# Side-chain swaps in a nanobody against ribosomal protein bS20

The target is small ribosomal subunit protein bS20, from the Terrabacteria group.

Target sequence: MANIKSQIKRNLTNEKRHQANVSFKSSYKTAVKAVEKAVEAKDKDLALAKLSFAHKKLDKGQAKGIFHKNFVARNKSALARLVNSL

Starting nanobody, numbered sequentially rather than by an antibody scheme: QVQLQESGGGLVQAGGSLRLSCAASGFTFSDDDMGWYRQAPGKEREFVAWIIYNGSTFYADSVKGRFTISRDNAKNTVYLQMNSLKPEDTAVYYCARLEPSEYGSTTYWGQGTQVTVSS

Here is the predicted structure of the unmutated complex.
């Protein structure tokens, strides 16, 4: 059985990981907004650059265990469709 | 030093095909986005095709279904297969590399290769 000190250390580590995950998810949402703004501005070159950055965030989030592979695949497809509308 | 060298341009009759190549050096090829732009005389340089680091592709409406972009990371080369060519495809075709950042992007250009489609 884990002792009290071991359980406390695990809980603090889990909270630190949770806060890092929330911050990473927020950075992804910001990247999505950058794609949307570039598309709204009809700027194909900027939209392509921001799309690539958002796709890299999705891959990184998947590698970190923050995003499930299905979430990543759906979001990559949706962002690509948005940029292709230009 | 980032270097982009296009090849494969030439004269072709309408309905014909050409394959453009862009050999790239001086950067990590597999992590970057690359593509093709073209410029006809007296016109602005326009987007043709794009491939990002993960293999996703994007095309101008005027070339969809006729042009295919691909990359070979082992050869550090990006290709543009151009089928069903039309006279309006006549232009200088430029290979481009986009160096993305959160604050903007830097585009590196090759010297261009001429494609002329005769009717």
């Amino acid at each position: 059985m884990a002792n009290i000190k071991s359980q406390i250390k695990r809980n603090l580590t889990n909270e630190k990981r949770h806060q890092a995950n929330v911050s990473f998810k927020s950075s992804y949402k910001t990247a999505v907004k950058a794609v949307e703004k570039a598309v709204e501005a009809k700027d194909k070159d900027l939209a392509l650059a921001k799309l690539s950055f958002a796709h890299k965030k999705l891959d990184k989030g998947q590698a970190k265990g923050i995003f499930h592979k299905n979430f990543v695949a759906r979001n990559k497809s949706a962002l690509a469709r948005l940029v292709n509308s230009l | 030093q980032v270097q982009l060298q296009e090849s494969g341009g030439g004269l072709v009759q309408a309905g014909g095909s050409l394959r453009l190549s862009c050999a790239a050096s001086g950067f990590t090829f597999s992590d970057d986005d690359m593509g093709w732009y073209r410029q006809a005389p007296g016109k602005e340089r326009e987007f043709v095709a794009w491939i990002i680091y993960n293999g996703s592709t994007f095309y101008a409406d005027s070339v969809k279904g006729r042009f295919t972009i691909s990359r070979d990371n082992a050869k550090n080369t990006v290709y543009l297969q151009m089928n069903s060519l039309k006279p309006e495809d006549t232009a200088v075709y430029y290979c481009a590399r986009l160096e993305p950042s959160e604050y903007g992007s830097t585009t590196y250009w090759g010297q261009g290769t001429q494609v002329t489609v005769s009717s």

All structures and binding changes described here are computed predictions, not experimental observations.

## Asp33 to Leu

The binder's Asp33, in CDR1, hydrogen-bonds to the target's Ser52. What happens to binding if it becomes Leu?

Predicted binding gets much weaker, so the starting design remains the parent, the best design so far. The variant cannot be placed reliably on the target. Leucine's side chain cannot hydrogen-bond, which probably costs it the link to Ser52.

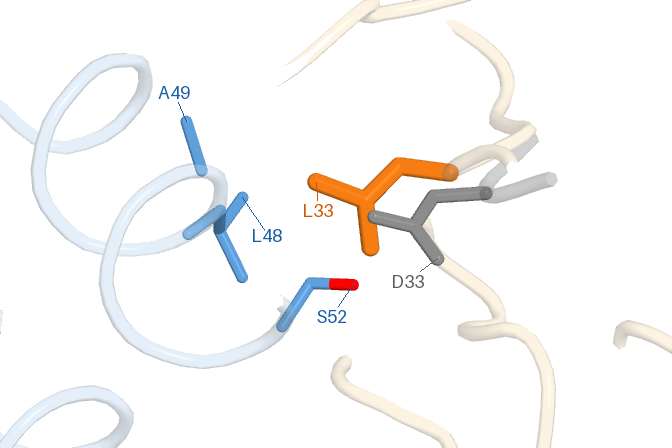
Asp33 to Leu, with the old side chain gray, the new one orange, and target Leu48, Ala49 and Ser52 blue. In every panel, a dashed line is a polar contact in that particular model; the discussion ignores those that don't recur across predictions.

## Tyr53 to Arg

In CDR2, Tyr53 rests against target His55 and Lys56, hydrogen-bonding to their backbones and to Asp59. Should we worry that Arg here might wreck binding?

Yes, binding is predicted to worsen sharply, and no dependable binding arrangement emerges. Arginine could in principle pair with target Asp59, but losing the ring and bringing positive charge near Lys56 probably cost more.

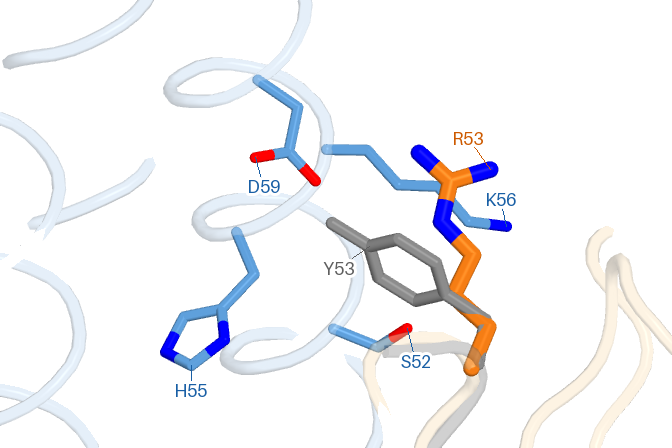
Tyr53 to Arg, overlaid on the parent's pose, with target Ser52, His55, Lys56 and Asp59.

## Ile52 to Leu

Ile52, in CDR2, lies against target Ser52 and His55. Can a Leu variant out-bind the parent?

No, the prediction is roughly a tie, and Ile stays. Leucine touches target Leu51 instead, apparently trading one packing contact for another of similar worth.

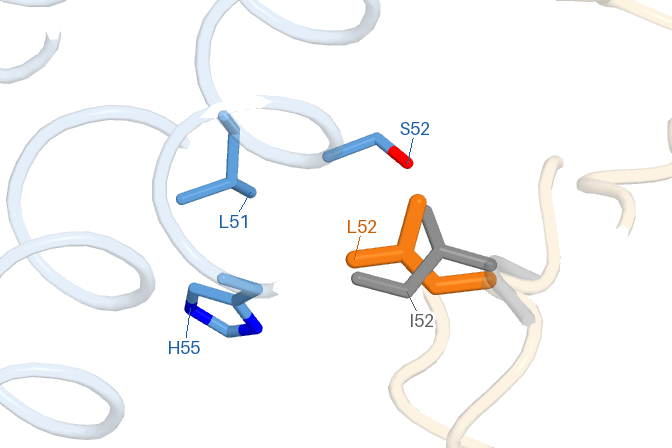
Ile52 to Leu, with target Leu51, Ser52 and His55.

## Trp50 to Leu

Trp50, in CDR2, covers target Leu48. How does binding respond if we go with Leu?

It weakens in the model, and the variant's placement becomes uncertain. Leucine is still hydrophobic but may be too small to replace the broad indole ring.

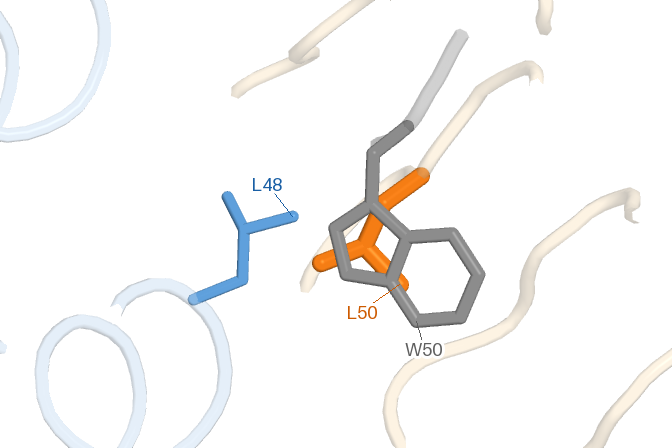
Trp50 to Leu, with target Leu48.

## Leu98 to Met

Leu98, in CDR3, contacts target Ala49. Is there reason to fear a swap to Met?

No, it is expected to enhance binding, and this variant becomes the parent. Methionine touches the same alanine, so the contacts alone do not explain the gain.

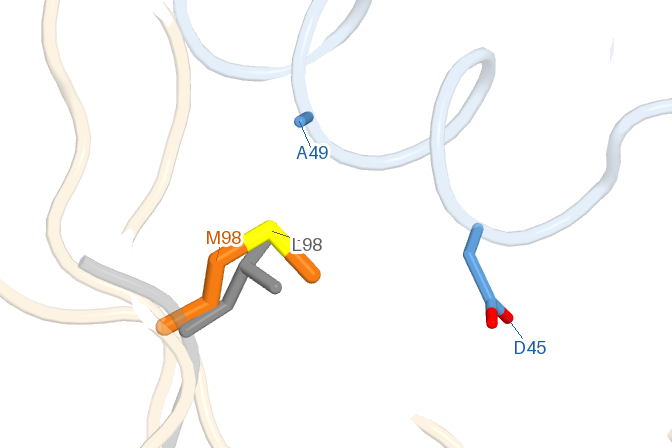
Leu98 to Met, with target Asp45 and Ala49.

## Asn54 to Tyr

Asn54, in CDR2, hydrogen-bonds to target His55. Can Tyr here beat the parent?

No, its predicted binding falls short. Tyrosine keeps the bond and leans on target His55 and Lys76, while binder Tyr53 and Met98 gain packing against target Asp59 and Leu48, respectively. However, Tyr53 loses its bond to the backbone of target Lys56, suggesting that the added bulk disturbs its neighbor.

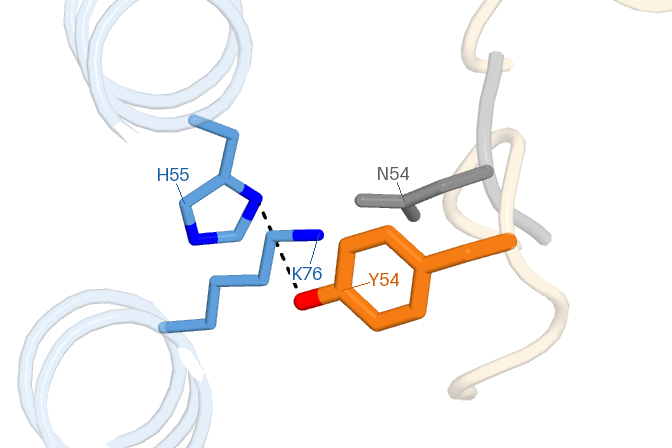
Asn54 to Tyr, with target His55 and Lys76.

## Ser56 to Thr

Ser56, in CDR2, only grazes target His55. What does a swap to Thr do?

Predicted binding improves, and Thr56 joins Met98 in the parent. Threonine brushes both His55 and Ala80 of the target. Its extra methyl group may fill a little space, though such light contacts make this tentative.

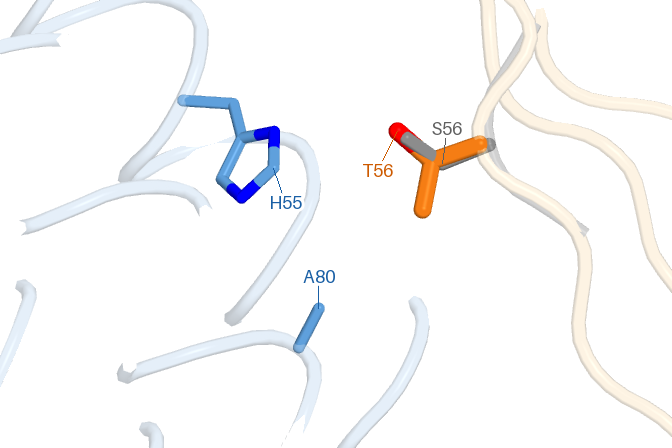
Ser56 to Thr, with target His55 and Ala80.

## Ile52 to His and Met98 to Phe

In this parent, binder Ile52 meets target Ser52 and His55, while binder Met98 meets Leu48 and Ala49. Should swapping in His52 and Phe98 together worry us?

Yes, computed binding drops steeply, with no trustworthy model of the complex. Either ring might fit poorly, and histidine also adds polarity, but the two effects cannot be separated.

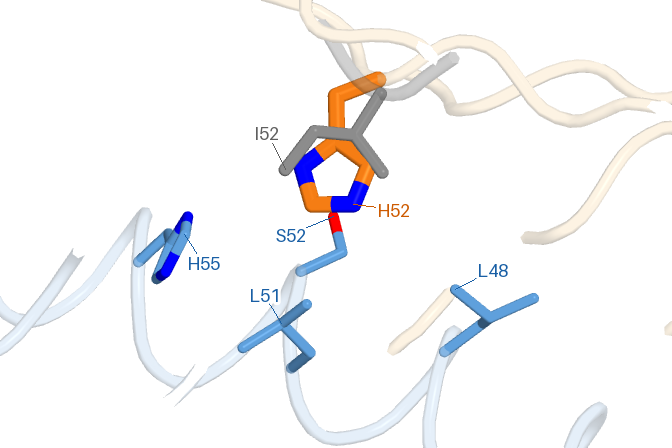
Ile52 to His, with target Leu48, Leu51, Ser52 and His55.

## Ser105 to Phe

Ser105, in CDR3, hardly reaches target Ala49. Can a Phe variant outdo the parent?

No, they come out about level in the prediction, so Ser stays. The ring lies against target Asp45, Leu46 and Ala49, but more contact brings no evident benefit.

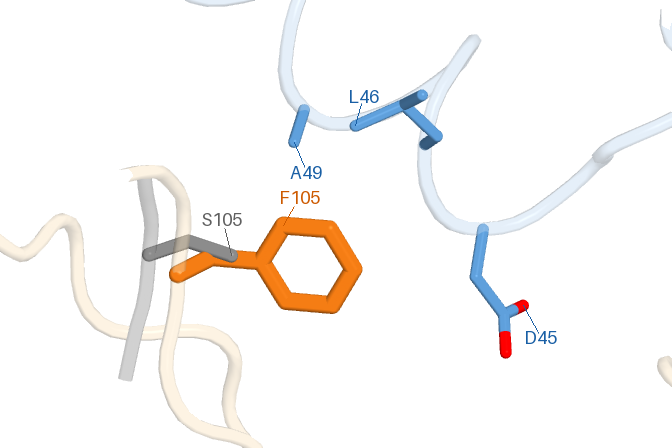
Ser105 to Phe, with target Asp45, Leu46 and Ala49.

## Phe58 to Gln

Phe58, in CDR2, nestles among target Leu48, Leu51, Ala80, Val83 and Asn84. What happens if it becomes Gln?

Modelled binding gets far weaker. Glutamine keeps most of these neighbors and hydrogen-bonds to the backbones of Ala80 and Asn84. Binder Thr56 also settles against target His55, and binder Lys64 bonds to Asn84. The new contacts apparently cannot compensate for removing an aromatic ring from a largely hydrophobic patch.

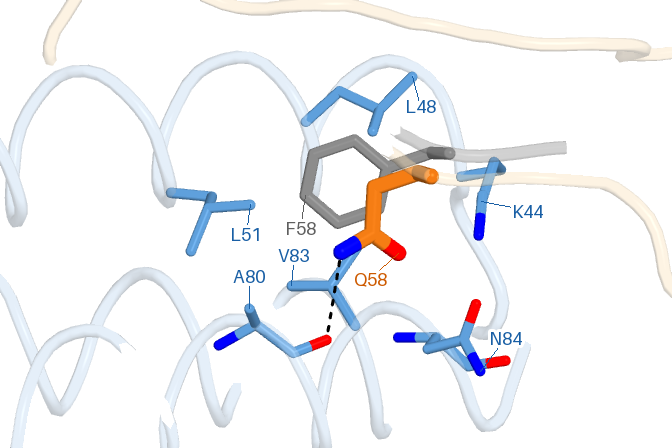
Phe58 to Gln, with target Lys44, Leu48, Leu51, Ala80, Val83 and Asn84.

## Asn54 to Asp and Thr106 to Arg

Binder Asn54 hydrogen-bonds to target His55, while Thr106, in CDR3, has no lasting target contact. Should we expect trouble from Asp54 and Arg106 together?

No, binding is predicted to strengthen, and both swaps pass into the parent. Asp54 keeps the bond and forms a salt bridge with target Lys76, despite sitting near the target's negatively charged Asp59. Arg106 finds no stable partner. The bridge is a plausible cause, but neither swap is tested alone.

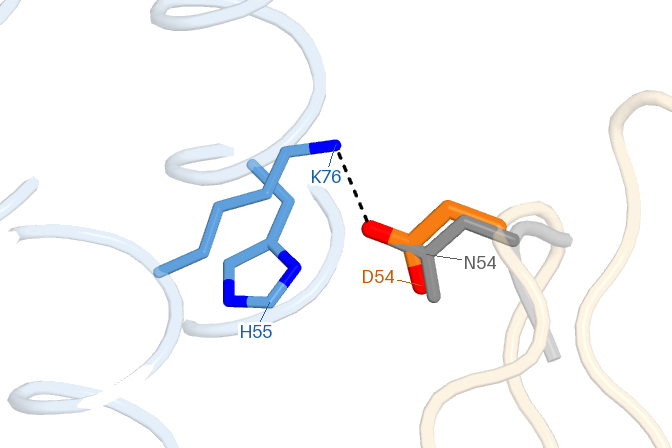
Asn54 to Asp, with target His55 and Lys76.

## Asp33 to Gly and Tyr103 to Trp

Binder Asp33 bonds to target Ser52, whereas Tyr103, in CDR3, makes no consistent contact. Can a variant with Gly33 and Trp103 out-bind the parent?

No, it is predicted to fall far short. Neither new residue holds on to the target, and binder Asp31 loses its backbone hydrogen bond to target Lys56. Losing Asp33 is the likelier cause, given the Leu33 result, though Trp103 may contribute.

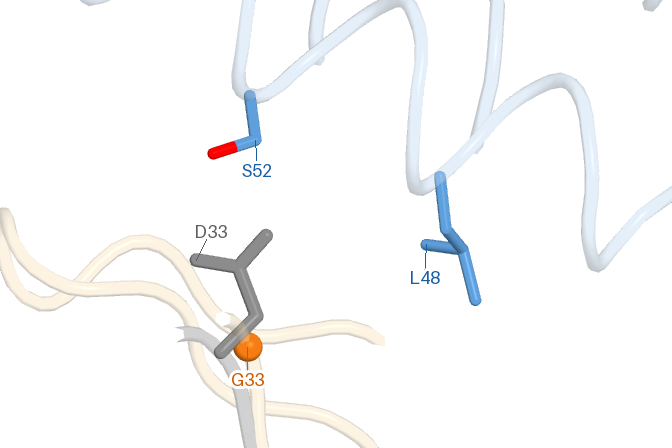
Asp33 to Gly, with target Leu48 and Ser52.

## Ser105 to Phe in the current parent

Binder Ser105 still just skims target Ala49. What does Phe do now that Asp54 and Arg106 are present?

Very little: predicted binding is roughly unchanged, and Ser stays. The ring again covers target Asp45, Leu46 and Ala49. Perhaps shielding the charged aspartate from water offsets the added packing.

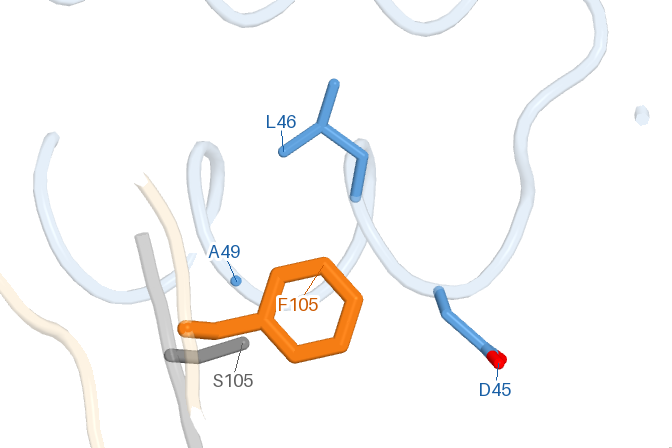
Ser105 to Phe, with target Asp45, Leu46 and Ala49.

## Tyr103 to Asp

Binder Tyr103 has no steady partner on the target. Need we worry about replacing it with Asp?

No, the swap seems to leave computed binding alone, and the parent is retained. Aspartate also makes no lasting contact, suggesting that this side chain contributes little to the interface.

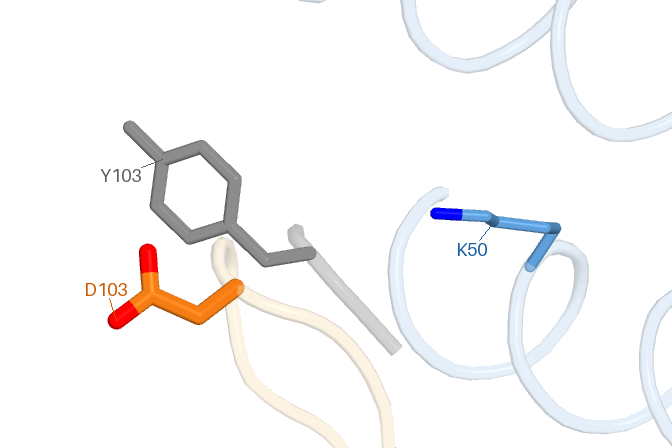
Tyr103 to Asp, with target Lys50.

## Met98 to Tyr

Binder Met98 sits against target Ala49. Can a Tyr variant overtake the parent?

No, it roughly ties in the model, so Met stays. Tyrosine touches the same alanine. A ring evidently fits here, which hints that His52 is the greater problem in the variant pairing it with Phe98.

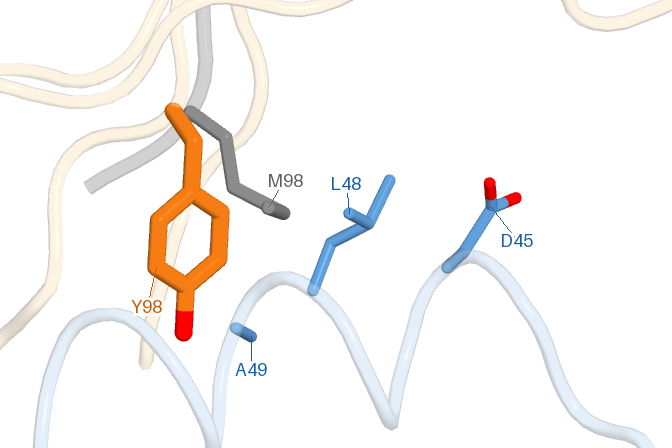
Met98 to Tyr, with target Asp45, Leu48 and Ala49.

## Thr56 to Ser and Pro100 to Tyr

Binder Thr56 now rests on target His55, and Pro100, in CDR3, lightly brushes target Ala49, Ser52 and Lys56. What happens with Ser56 and Tyr100 together?

Predicted binding gets weaker, and neither swap is kept. Tyr100 presses against target Ala49 and Ser52, while Ser56 scarcely reaches His55. Undoing the earlier threonine gain may explain the loss, but the tyrosine's own effect is unknown.

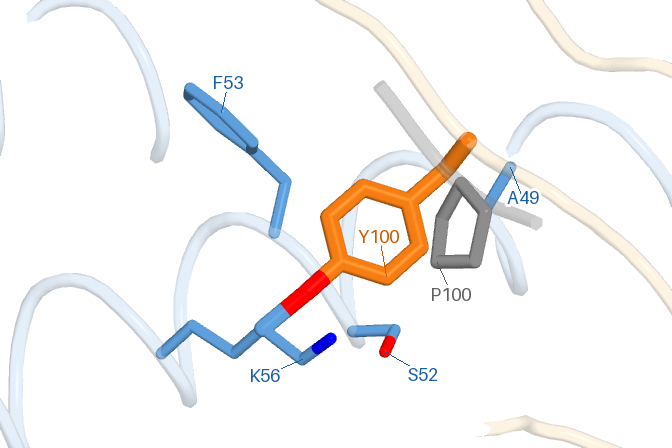
Pro100 to Tyr, with target Ala49, Ser52, Phe53 and Lys56.

## The resulting design and what the target favors

The best design carries Asn54 to Asp, Ser56 to Thr, Leu98 to Met and Thr106 to Arg. It is predicted to bind far better than the starting nanobody, with a confidently modelled interface on the target's helices.

Final sequence: QVQLQESGGGLVQAGGSLRLSCAASGFTFSDDDMGWYRQAPGKEREFVAWIIYDGTTFYADSVKGRFTISRDNAKNTVYLQMNSLKPEDTAVYYCARMEPSEYGSRTYWGQGTQVTVSS

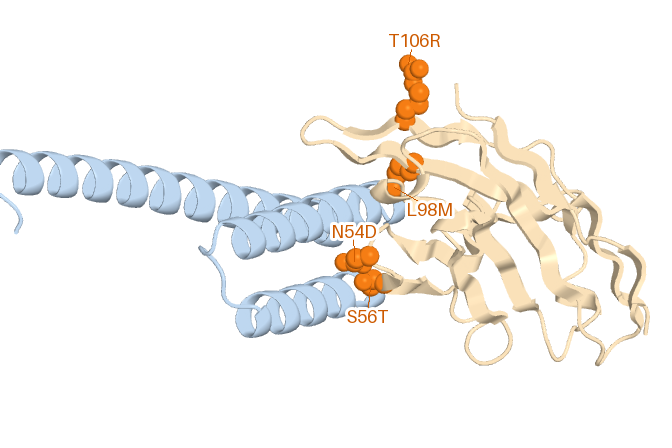
The final complex, with the target pale blue, the binder pale orange and side chains that differ from the start as orange spheres.

The predictions favor a binder built around CDR2 aromatics: Trp50 on target Leu48, Tyr53 against His55, Lys56 and Asp59, and Phe58 on the hydrophobic patch around Leu48, Leu51 and Val83. They also favor binder Asp33 as a hydrogen-bond partner for target Ser52. Framework Tyr37 and Phe47 and loop residues Asp31 and Glu102 add contacts, though no swap tests them.

Around this core, the model prefers Ile or Leu at binder position 52, Thr at 56, and Met or Tyr at 98. Position 54 appears to suit a small polar residue, with Asp reaching target Lys76, although its benefit is seen only alongside Arg106.

The predictions argue against removing the polar group at binder position 33, trading away the CDR2 rings, or putting a bulky ring at 54. They show no advantage for Asp at 103 or Phe at 105. On this target, matching the local chemistry appears to matter more than adding contacts.